User: What surface does this minibinder cover on its target, the chi subunit of DNA polymerase III from Gammaproteobacteria?

Target: MNTNVMFYILEQEDTSADTLALVKLQACFQAAYYYRQNQSVFIYTQDQNQAHAIDELLWSFEPDSFVPHNLVGEGPKSGAAVEISWQRPMNRRPILINLTSTVPNFAHQFSQIVDFVPSDEQLKQLARERYKSYRQLGFKVDNQKINQTLNADQVADDAINK

Starting binder: YLEELERRFVKIAGDDKFASRNFSRLAKSVAEGEGLSKAALLAQAQFIRDYVGDMPKELTELVDMLMDYIEKNIPN

Backbone model:
Amino acid sequence: MNTNVMFYILEQEDTSADTLALVKLQACFQAAYYYRQNQSVFIYTQDQNQAHAIDELLWSFEPDSFVPHNLVGEGPKSGAAVEISWQRPMNRRPILINLTSTVPNFAHQFSQIVDFVPSDEQLKQLARERYKSYRQLGFKVDNQKINQTLNADQVADDAINK
Amino acid sequence: YLEELERRFVKIAGDDKFASRNFSRLAKSVAEGEGLSKAALLAQAQFIRDYVGDMPKELTELVDMLMDYIEKNIPN
Repeated sequence: MNTNVMFYILEQEDTSADTLALVKLQACFQAAYYYRQNQSVFIYTQDQNQAHAIDELLWSFEPDSFVPHNLVGEGPKSGAAVEISWQRPMNRRPILINLTSTVPNFAHQFSQIVDFVPSDEQLKQLARERYKSYRQLGFKVDNQKINQTLNADQVADDAINK
Repeated sequence: YLEELERRFVKIAGDDKFASRNFSRLAKSVAEGEGLSKAALLAQAQFIRDYVGDMPKELTELVDMLMDYIEKNIPN
């Protein structure tokens, strides 16, 4: 068993910012990160509306670059580097970004899983249940805190040596 | 001009909603002139161009026209 899980912990002060909007944005940054590592990504969403929201956000979330993507069932035959669905994947990919409340039964097919801990208490409890489920499956689970003011620019780390 | 390119593209793309949706998004982003760099717009155009490469040649020609417009009219 060699599946790794990373939980990104979103620390929001009592901001008016929609917690789910911040999660969606972070999912897009994570998809871009793995795309730049030449790894294919599957983004798993709770429902169809969330899948379409991710599809739209991926189009414009980074003004200086483009992340090729499609909803499963359309686009190139083999799929773009990033595919998005509220249903099970149609192909094998190394990276799962899980935006649902549960651990999908296909989680073992991925080598790396990205998950999130939102600041909302009900959503935090769901994330704790996913954490337990990943551990029960034998996955290695780590976590990292994300400051909402630093959420965007993982790219800045790549530019440090310039 | 951009509306006419979009109209022609959508007509020729027919039932391919992925092609039509992405060309329309690109045309809208170009017309509004906000949010995306020239490099990002050209990358999106290239993605569409590659996707329609085995469809009627007019589709790649329309993408090439939009790319040319972007090259000439969108600042870096």

Model: Its second and third helices cover a target helix bearing Asp55, Glu56 and Trp59, the following loop through Phe66, and a patch around Pro76. All structures and outcomes here are a model's predictions, plausible but untested by experiment. Every replacement is in the binder, and each design is compared with the parent, the best design so far.

User: What happens with p.Phe18Ser, p.Ala40Arg and p.Ala43Val?

Model: The design comes out far behind in the prediction, with no reliable placement on the target. Binder Phe18 originally rests against target Asn70 and Glu74 to Pro76, and the alanines against Asp64 to Phe66. Losing the ring or crowding that loop could be responsible.

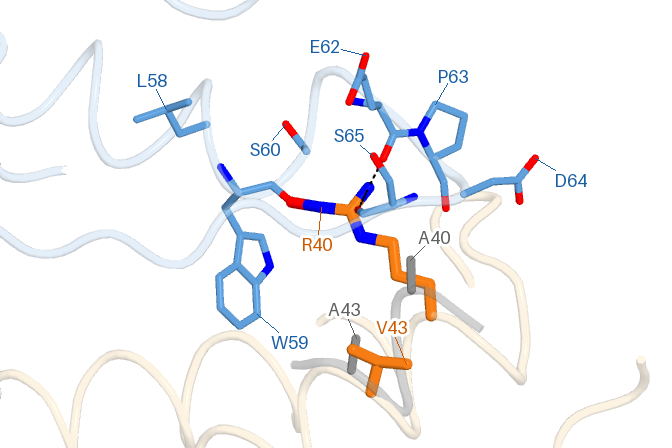
Replacements p.Ala40Arg and p.Ala43Val near target Trp59 and Glu62 to Ser65, with old side chains gray, new ones orange and target residues blue. Here and below, any dashes link polar atoms that lie close in one sampled model; a bond that most other predictions lack is treated as absent in the text.

User: And p.Arg25Ile, p.Ser37Leu and p.Gln44Ile?

Model: This also falls far behind. Both isoleucines touch target Trp59, but binder Arg25's salt bridges to target Asp55 and Glu56 disappear, as do Gln44's hydrogen bonds to Trp59. Leu37 keeps the backbone bond to target Pro63. Lost polar pairing probably hurts, though no replacement is isolated.

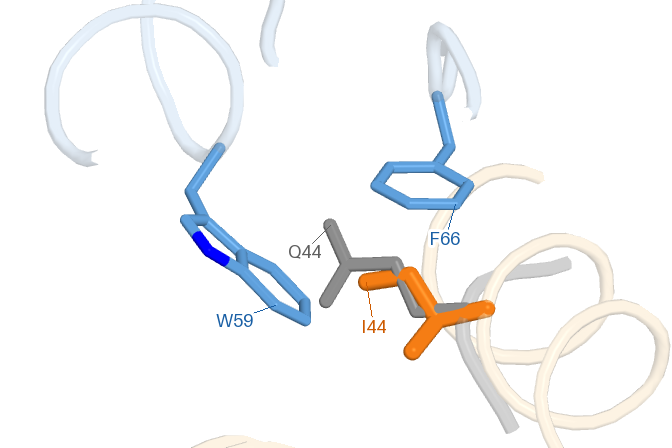
Replacement p.Gln44Ile beside target Trp59 and Phe66.

User: What about p.Ala40Lys?

Model: It comes out far ahead in the prediction and becomes the parent. Alanine merely touches target Asp64 and Ser65, whereas lysine lies along Glu62 to Phe66 and hydrogen-bonds to the backbone of Trp59, Glu62 and Ser65. Its long, positively charged side chain likely suits the carbonyl oxygens there, outweighing a hydrogen bond that binder Gln44 loses.

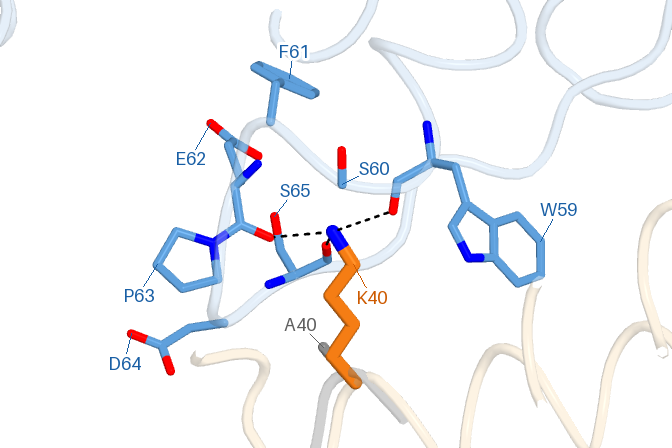
Replacement p.Ala40Lys beside target Trp59 to Ser65.

User: How does p.Gln44Met fare?

Model: About level, so the parent stays. Methionine keeps glutamine's packing against target Trp59 and Phe66 without the hydrogen bond to Trp59's backbone, suggesting that bond is dispensable.

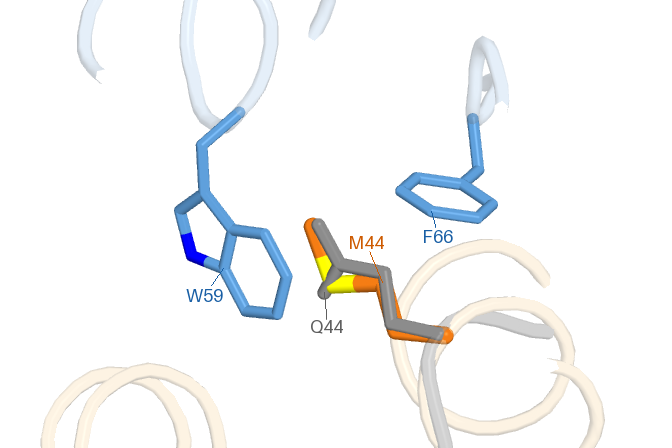
Replacement p.Gln44Met beside target Trp59 and Phe66.

User: What of p.Arg25Leu, p.Gln44Tyr and p.Ile48Met?

Model: The prediction puts them far behind. Binder Leu25 cannot pair with target Asp55 and Glu56, Tyr44 keeps the packing but drops the hydrogen bond, and Met48 loses a glancing contact with target Trp59. The missing salt bridges are one plausible cause.

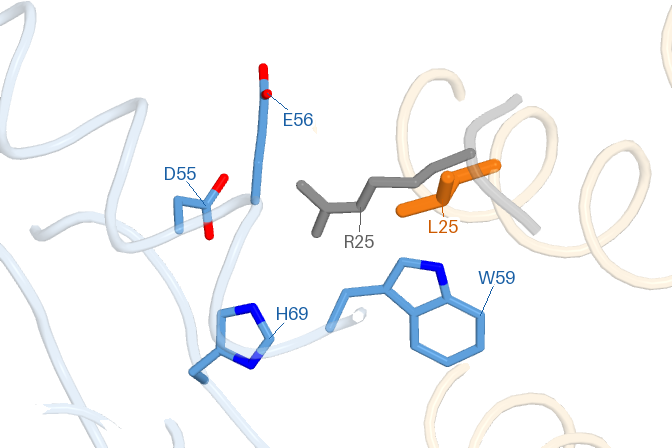
Replacement p.Arg25Leu near target Asp55, Glu56 and Trp59.

User: And p.Ile12Val?

Model: The design stays level and is not kept. Neither side chain, on the binder's first helix, makes lasting contact with the target.

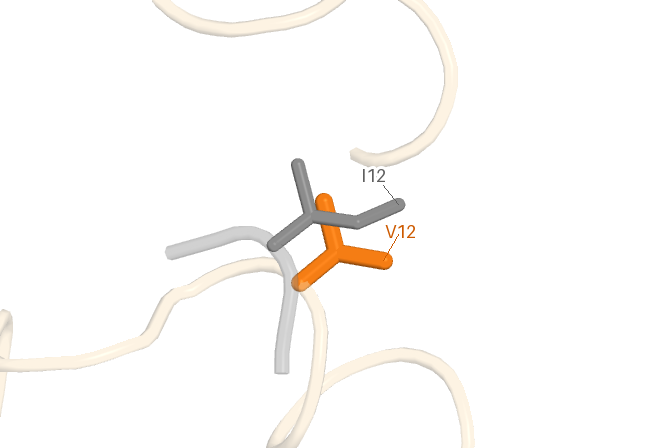
Replacement p.Ile12Val, with no target residue nearby.

User: What does p.Leu26Phe do?

Model: It lands far behind. Leucine, on the binder's second helix, only grazes target Trp59, while phenylalanine packs against it. The contacts do not explain the setback; perhaps the ring is too bulky here.

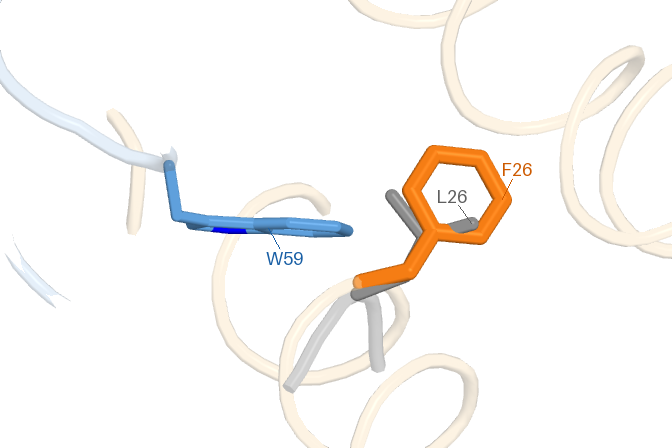
Replacement p.Leu26Phe beside target Trp59.

User: And p.Gly53Lys?

Model: The result is essentially a tie, and the parent stands. Neither residue engages the target from the end of the third helix, though binder Arg25 gains packing against target Glu56.

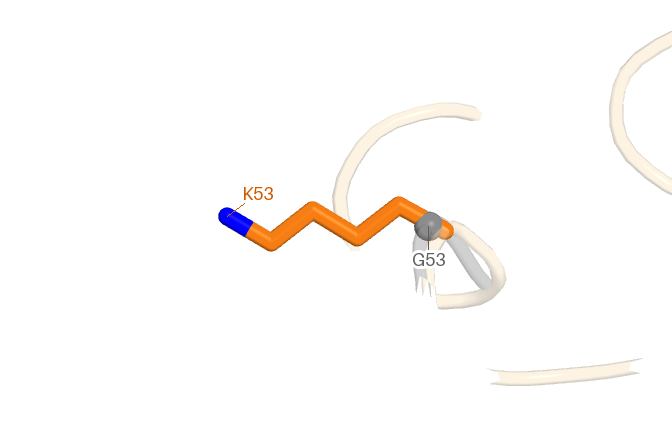
Replacement p.Gly53Lys, with no target residue nearby.

User: How about p.Ser20Lys, p.Glu34Lys and p.Leu36Asn?

Model: This design comes out ahead, and all three replacements pass into the new parent. Binder positions 20 and 34 stay off the target, while Asn36, like leucine, only brushes target Glu62 and Pro63. Binder Lys40 trades its hydrogen bond to the backbone of target Ser65 for one to Ser60. Added positive charge may suit this acidic surface, but no single replacement can be credited.

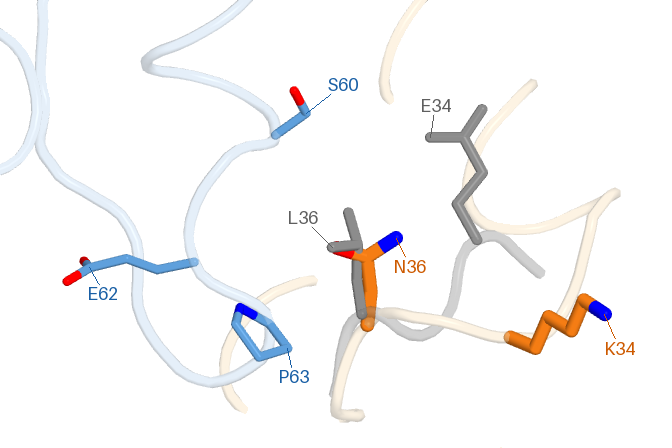
Replacements p.Leu36Asn and p.Glu34Lys with target Ser60, Glu62 and Pro63.

User: What follows from p.Phe18Asp, p.Gly35Phe and p.Lys40His?

Model: The design drops far behind, and its position on the target is uncertain. It gives up binder Phe18's ring and Lys40's amine, and adds bulk where Gly35 skims target Pro63. Any of these could contribute.

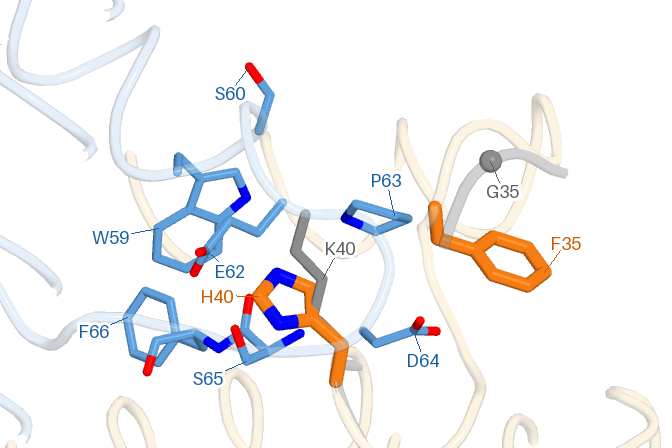
Replacements p.Lys40His and p.Gly35Phe, overlaid on the parent's pose, near target Trp59 and Glu62 to Phe66.

User: And p.Gln44Lys, p.Phe47Trp and p.Tyr51Ile?

Model: They come out behind in the prediction. Binder Lys44 preserves glutamine's contacts, and Trp47 still meets target Phe66, Pro68 and Ala80, but Ile51 loses tyrosine's contact with target Gly75 and Pro76. That may matter, as may binder Ser37's lost backbone bond to target Pro63.

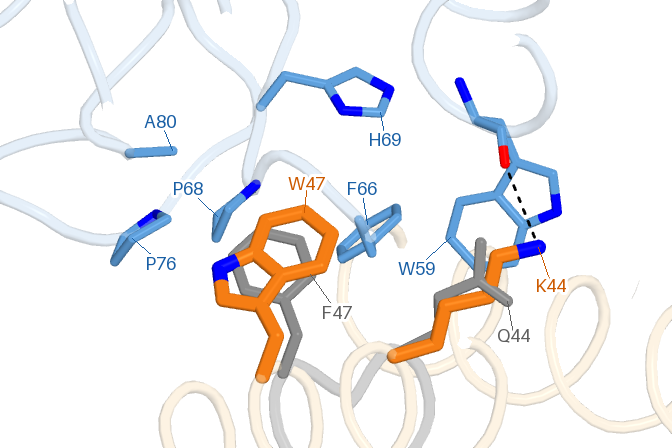
Replacements p.Phe47Trp and p.Gln44Lys near target Trp59, Phe66, Pro68 and Ala80.

User: What about p.Glu4Asp, p.Asn36Leu and p.Lys40Ala?

Model: This trails the parent by a wide margin. Binder position 4 stays off the interface and Leu36 packs against target Ser60 and Pro63, but Ala40 touches only target Ser65. Losing lysine's hydrogen bonds is the likeliest cause.

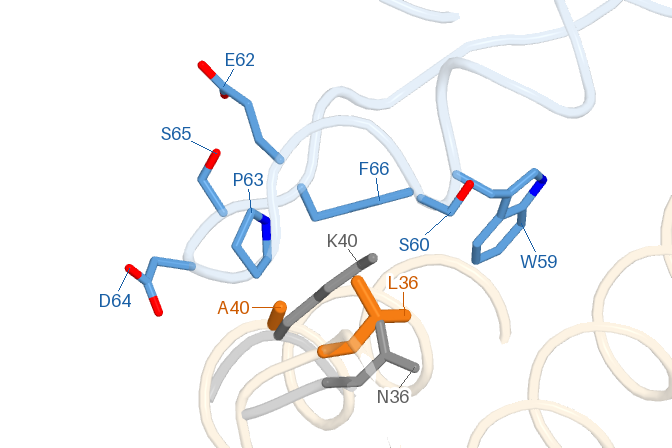
Replacements p.Lys40Ala and p.Asn36Leu near target Ser60, Pro63 and Ser65.

User: And p.Asn36Leu and p.Lys40Ala with p.Lys38Gln?

Model: Again the design is far behind. Neither residue at binder position 38 holds the target, Leu36 packs as before, and Ala40 meets target Asp64 and Ser65 without hydrogen bonds. Given the earlier gain from p.Ala40Lys alone, this points to position 40.

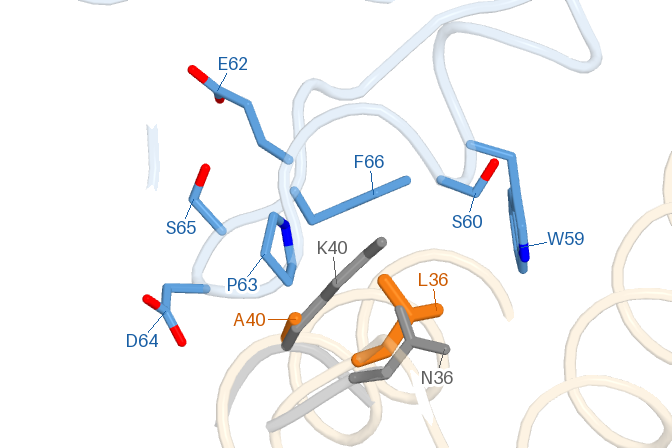
Replacements p.Lys40Ala and p.Asn36Leu near target Ser60 and Pro63 to Ser65.

User: How do p.Leu26Val, p.Lys40Leu and p.Gln44Ile fare?

Model: They fall far behind, with no dependable model of the complex. In the parent, all three positions reach target Trp59. Leucine and isoleucine side chains cannot donate hydrogen bonds as binder Lys40 and Gln44 do, which may be part of the reason.

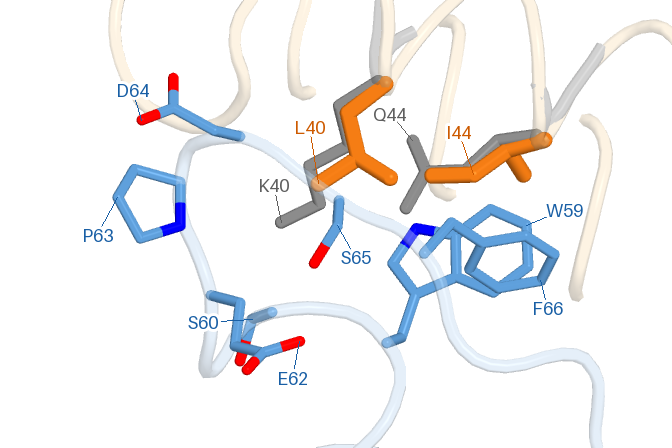
Replacements p.Lys40Leu and p.Gln44Ile, overlaid on the parent's pose, near target Trp59 and Glu62 to Phe66.

User: What of p.Arg25Leu, p.Ser37Met and p.Gln44Tyr?

Model: The prediction leaves this design far behind. Binder Leu25 loses the salt bridge to target Asp55 and all steady contact, Met37 gives up serine's hydrogen bonds to target Pro63, and Tyr44 retains only packing. These polar losses may add up.

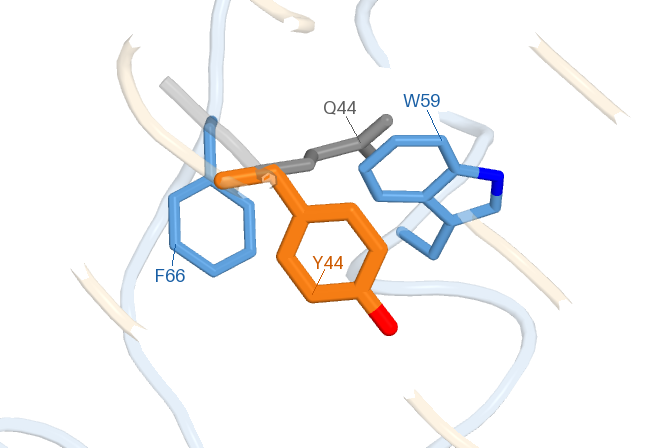
Replacement p.Gln44Tyr beside target Trp59 and Phe66.

User: And p.Asp54Asn?

Model: It runs about even and is not carried forward. This binder loop position has no stable target contact, with or without its charge.

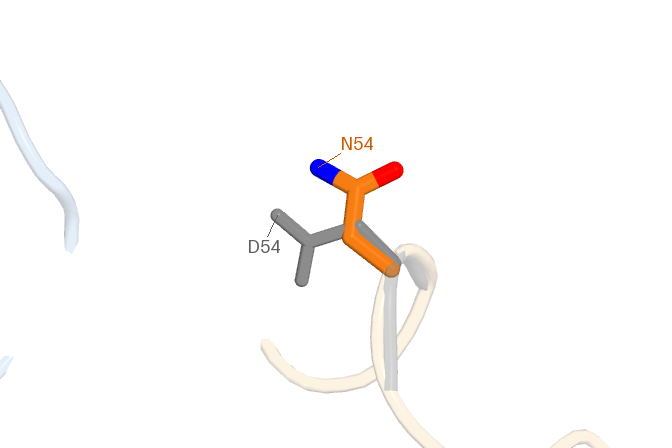
Replacement p.Asp54Asn, with no target residue nearby.

User: What does p.Asn36His do?

Model: It comes out level, so the parent remains. Histidine packs against target Trp59 where asparagine skims Glu62 and Pro63. Nearby gains and losses may cancel: binder Ser29 gains a hydrogen bond to Trp59, while binder Arg21 loses its salt bridge to target Asp55.

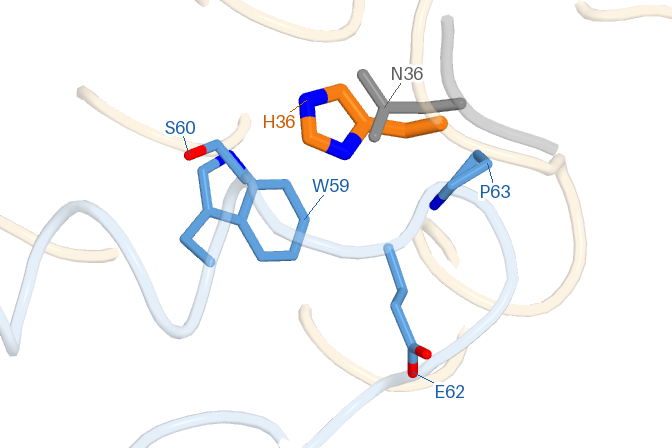
Replacement p.Asn36His near target Trp59, Glu62 and Pro63.

User: How about p.Arg25Phe?

Model: That puts the design far behind. Phenylalanine still lies against target Trp59 but cannot make arginine's salt bridge to Asp55, and binder Lys40 and Gln44 lose some hydrogen bonding. Packing alone appears insufficient here.

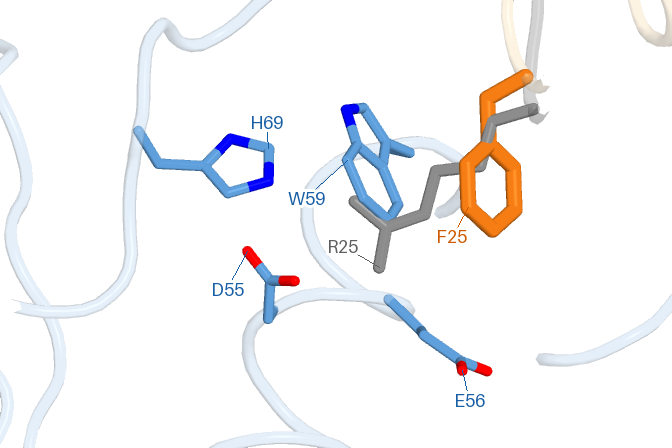
Replacement p.Arg25Phe near target Asp55, Glu56 and Trp59.

User: And p.Arg25Pro?

Model: It too comes out far behind in the prediction. Proline hardly reaches target Trp59, and target Asp55 loses its salt bridges to binder positions 21 and 25. Lacking a backbone amide hydrogen, proline may also distort the second helix.

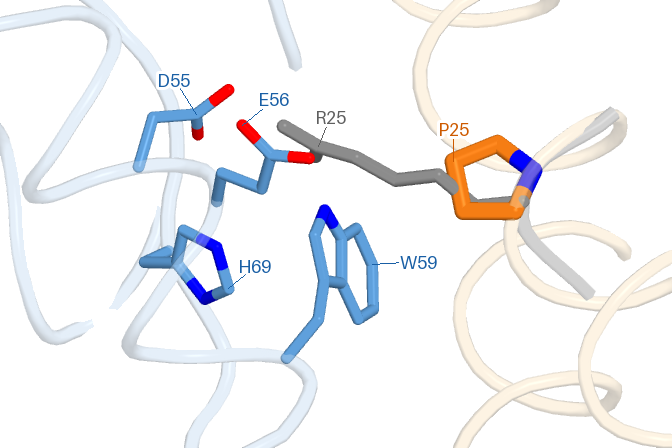
Replacement p.Arg25Pro near target Asp55, Glu56 and Trp59.

User: Which design is best overall, and what does this target want?

Model: The best carries p.Ser20Lys, p.Glu34Lys, p.Leu36Asn and p.Ala40Lys. It comes out far ahead of the start, with a confidently predicted interface.

Final binder: YLEELERRFVKIAGDDKFAKRNFSRLAKSVAEGKGNSKAKLLAQAQFIRDYVGDMPKELTELVDMLMDYIEKNIPN

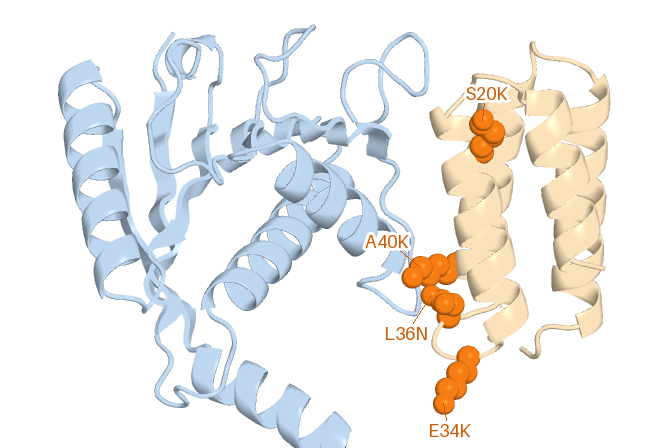
The final complex, with the target pale blue, the binder pale orange and the replaced side chains as orange spheres.

The predictions favor two long, positive binder side chains: Lys40, hydrogen-bonding to the target backbone at Trp59, Ser60 and Glu62, and Arg25, pairing with target Asp55 while covering Trp59. Binder position 44 accepts glutamine or methionine against target Trp59 and Phe66.

The favored design also keeps aromatic Phe18 and Tyr51 around target Gly75 and Pro76, Phe47 against target Phe66 and Pro68, and Ser37 bonded to target Pro63, although these binder positions change only in combinations. Extra positive charge outside the interface may help, but single replacements there make little difference. The predictions argue against hydrophobic residues or proline at binder position 25, phenylalanine at 26, and giving up lysine at 40.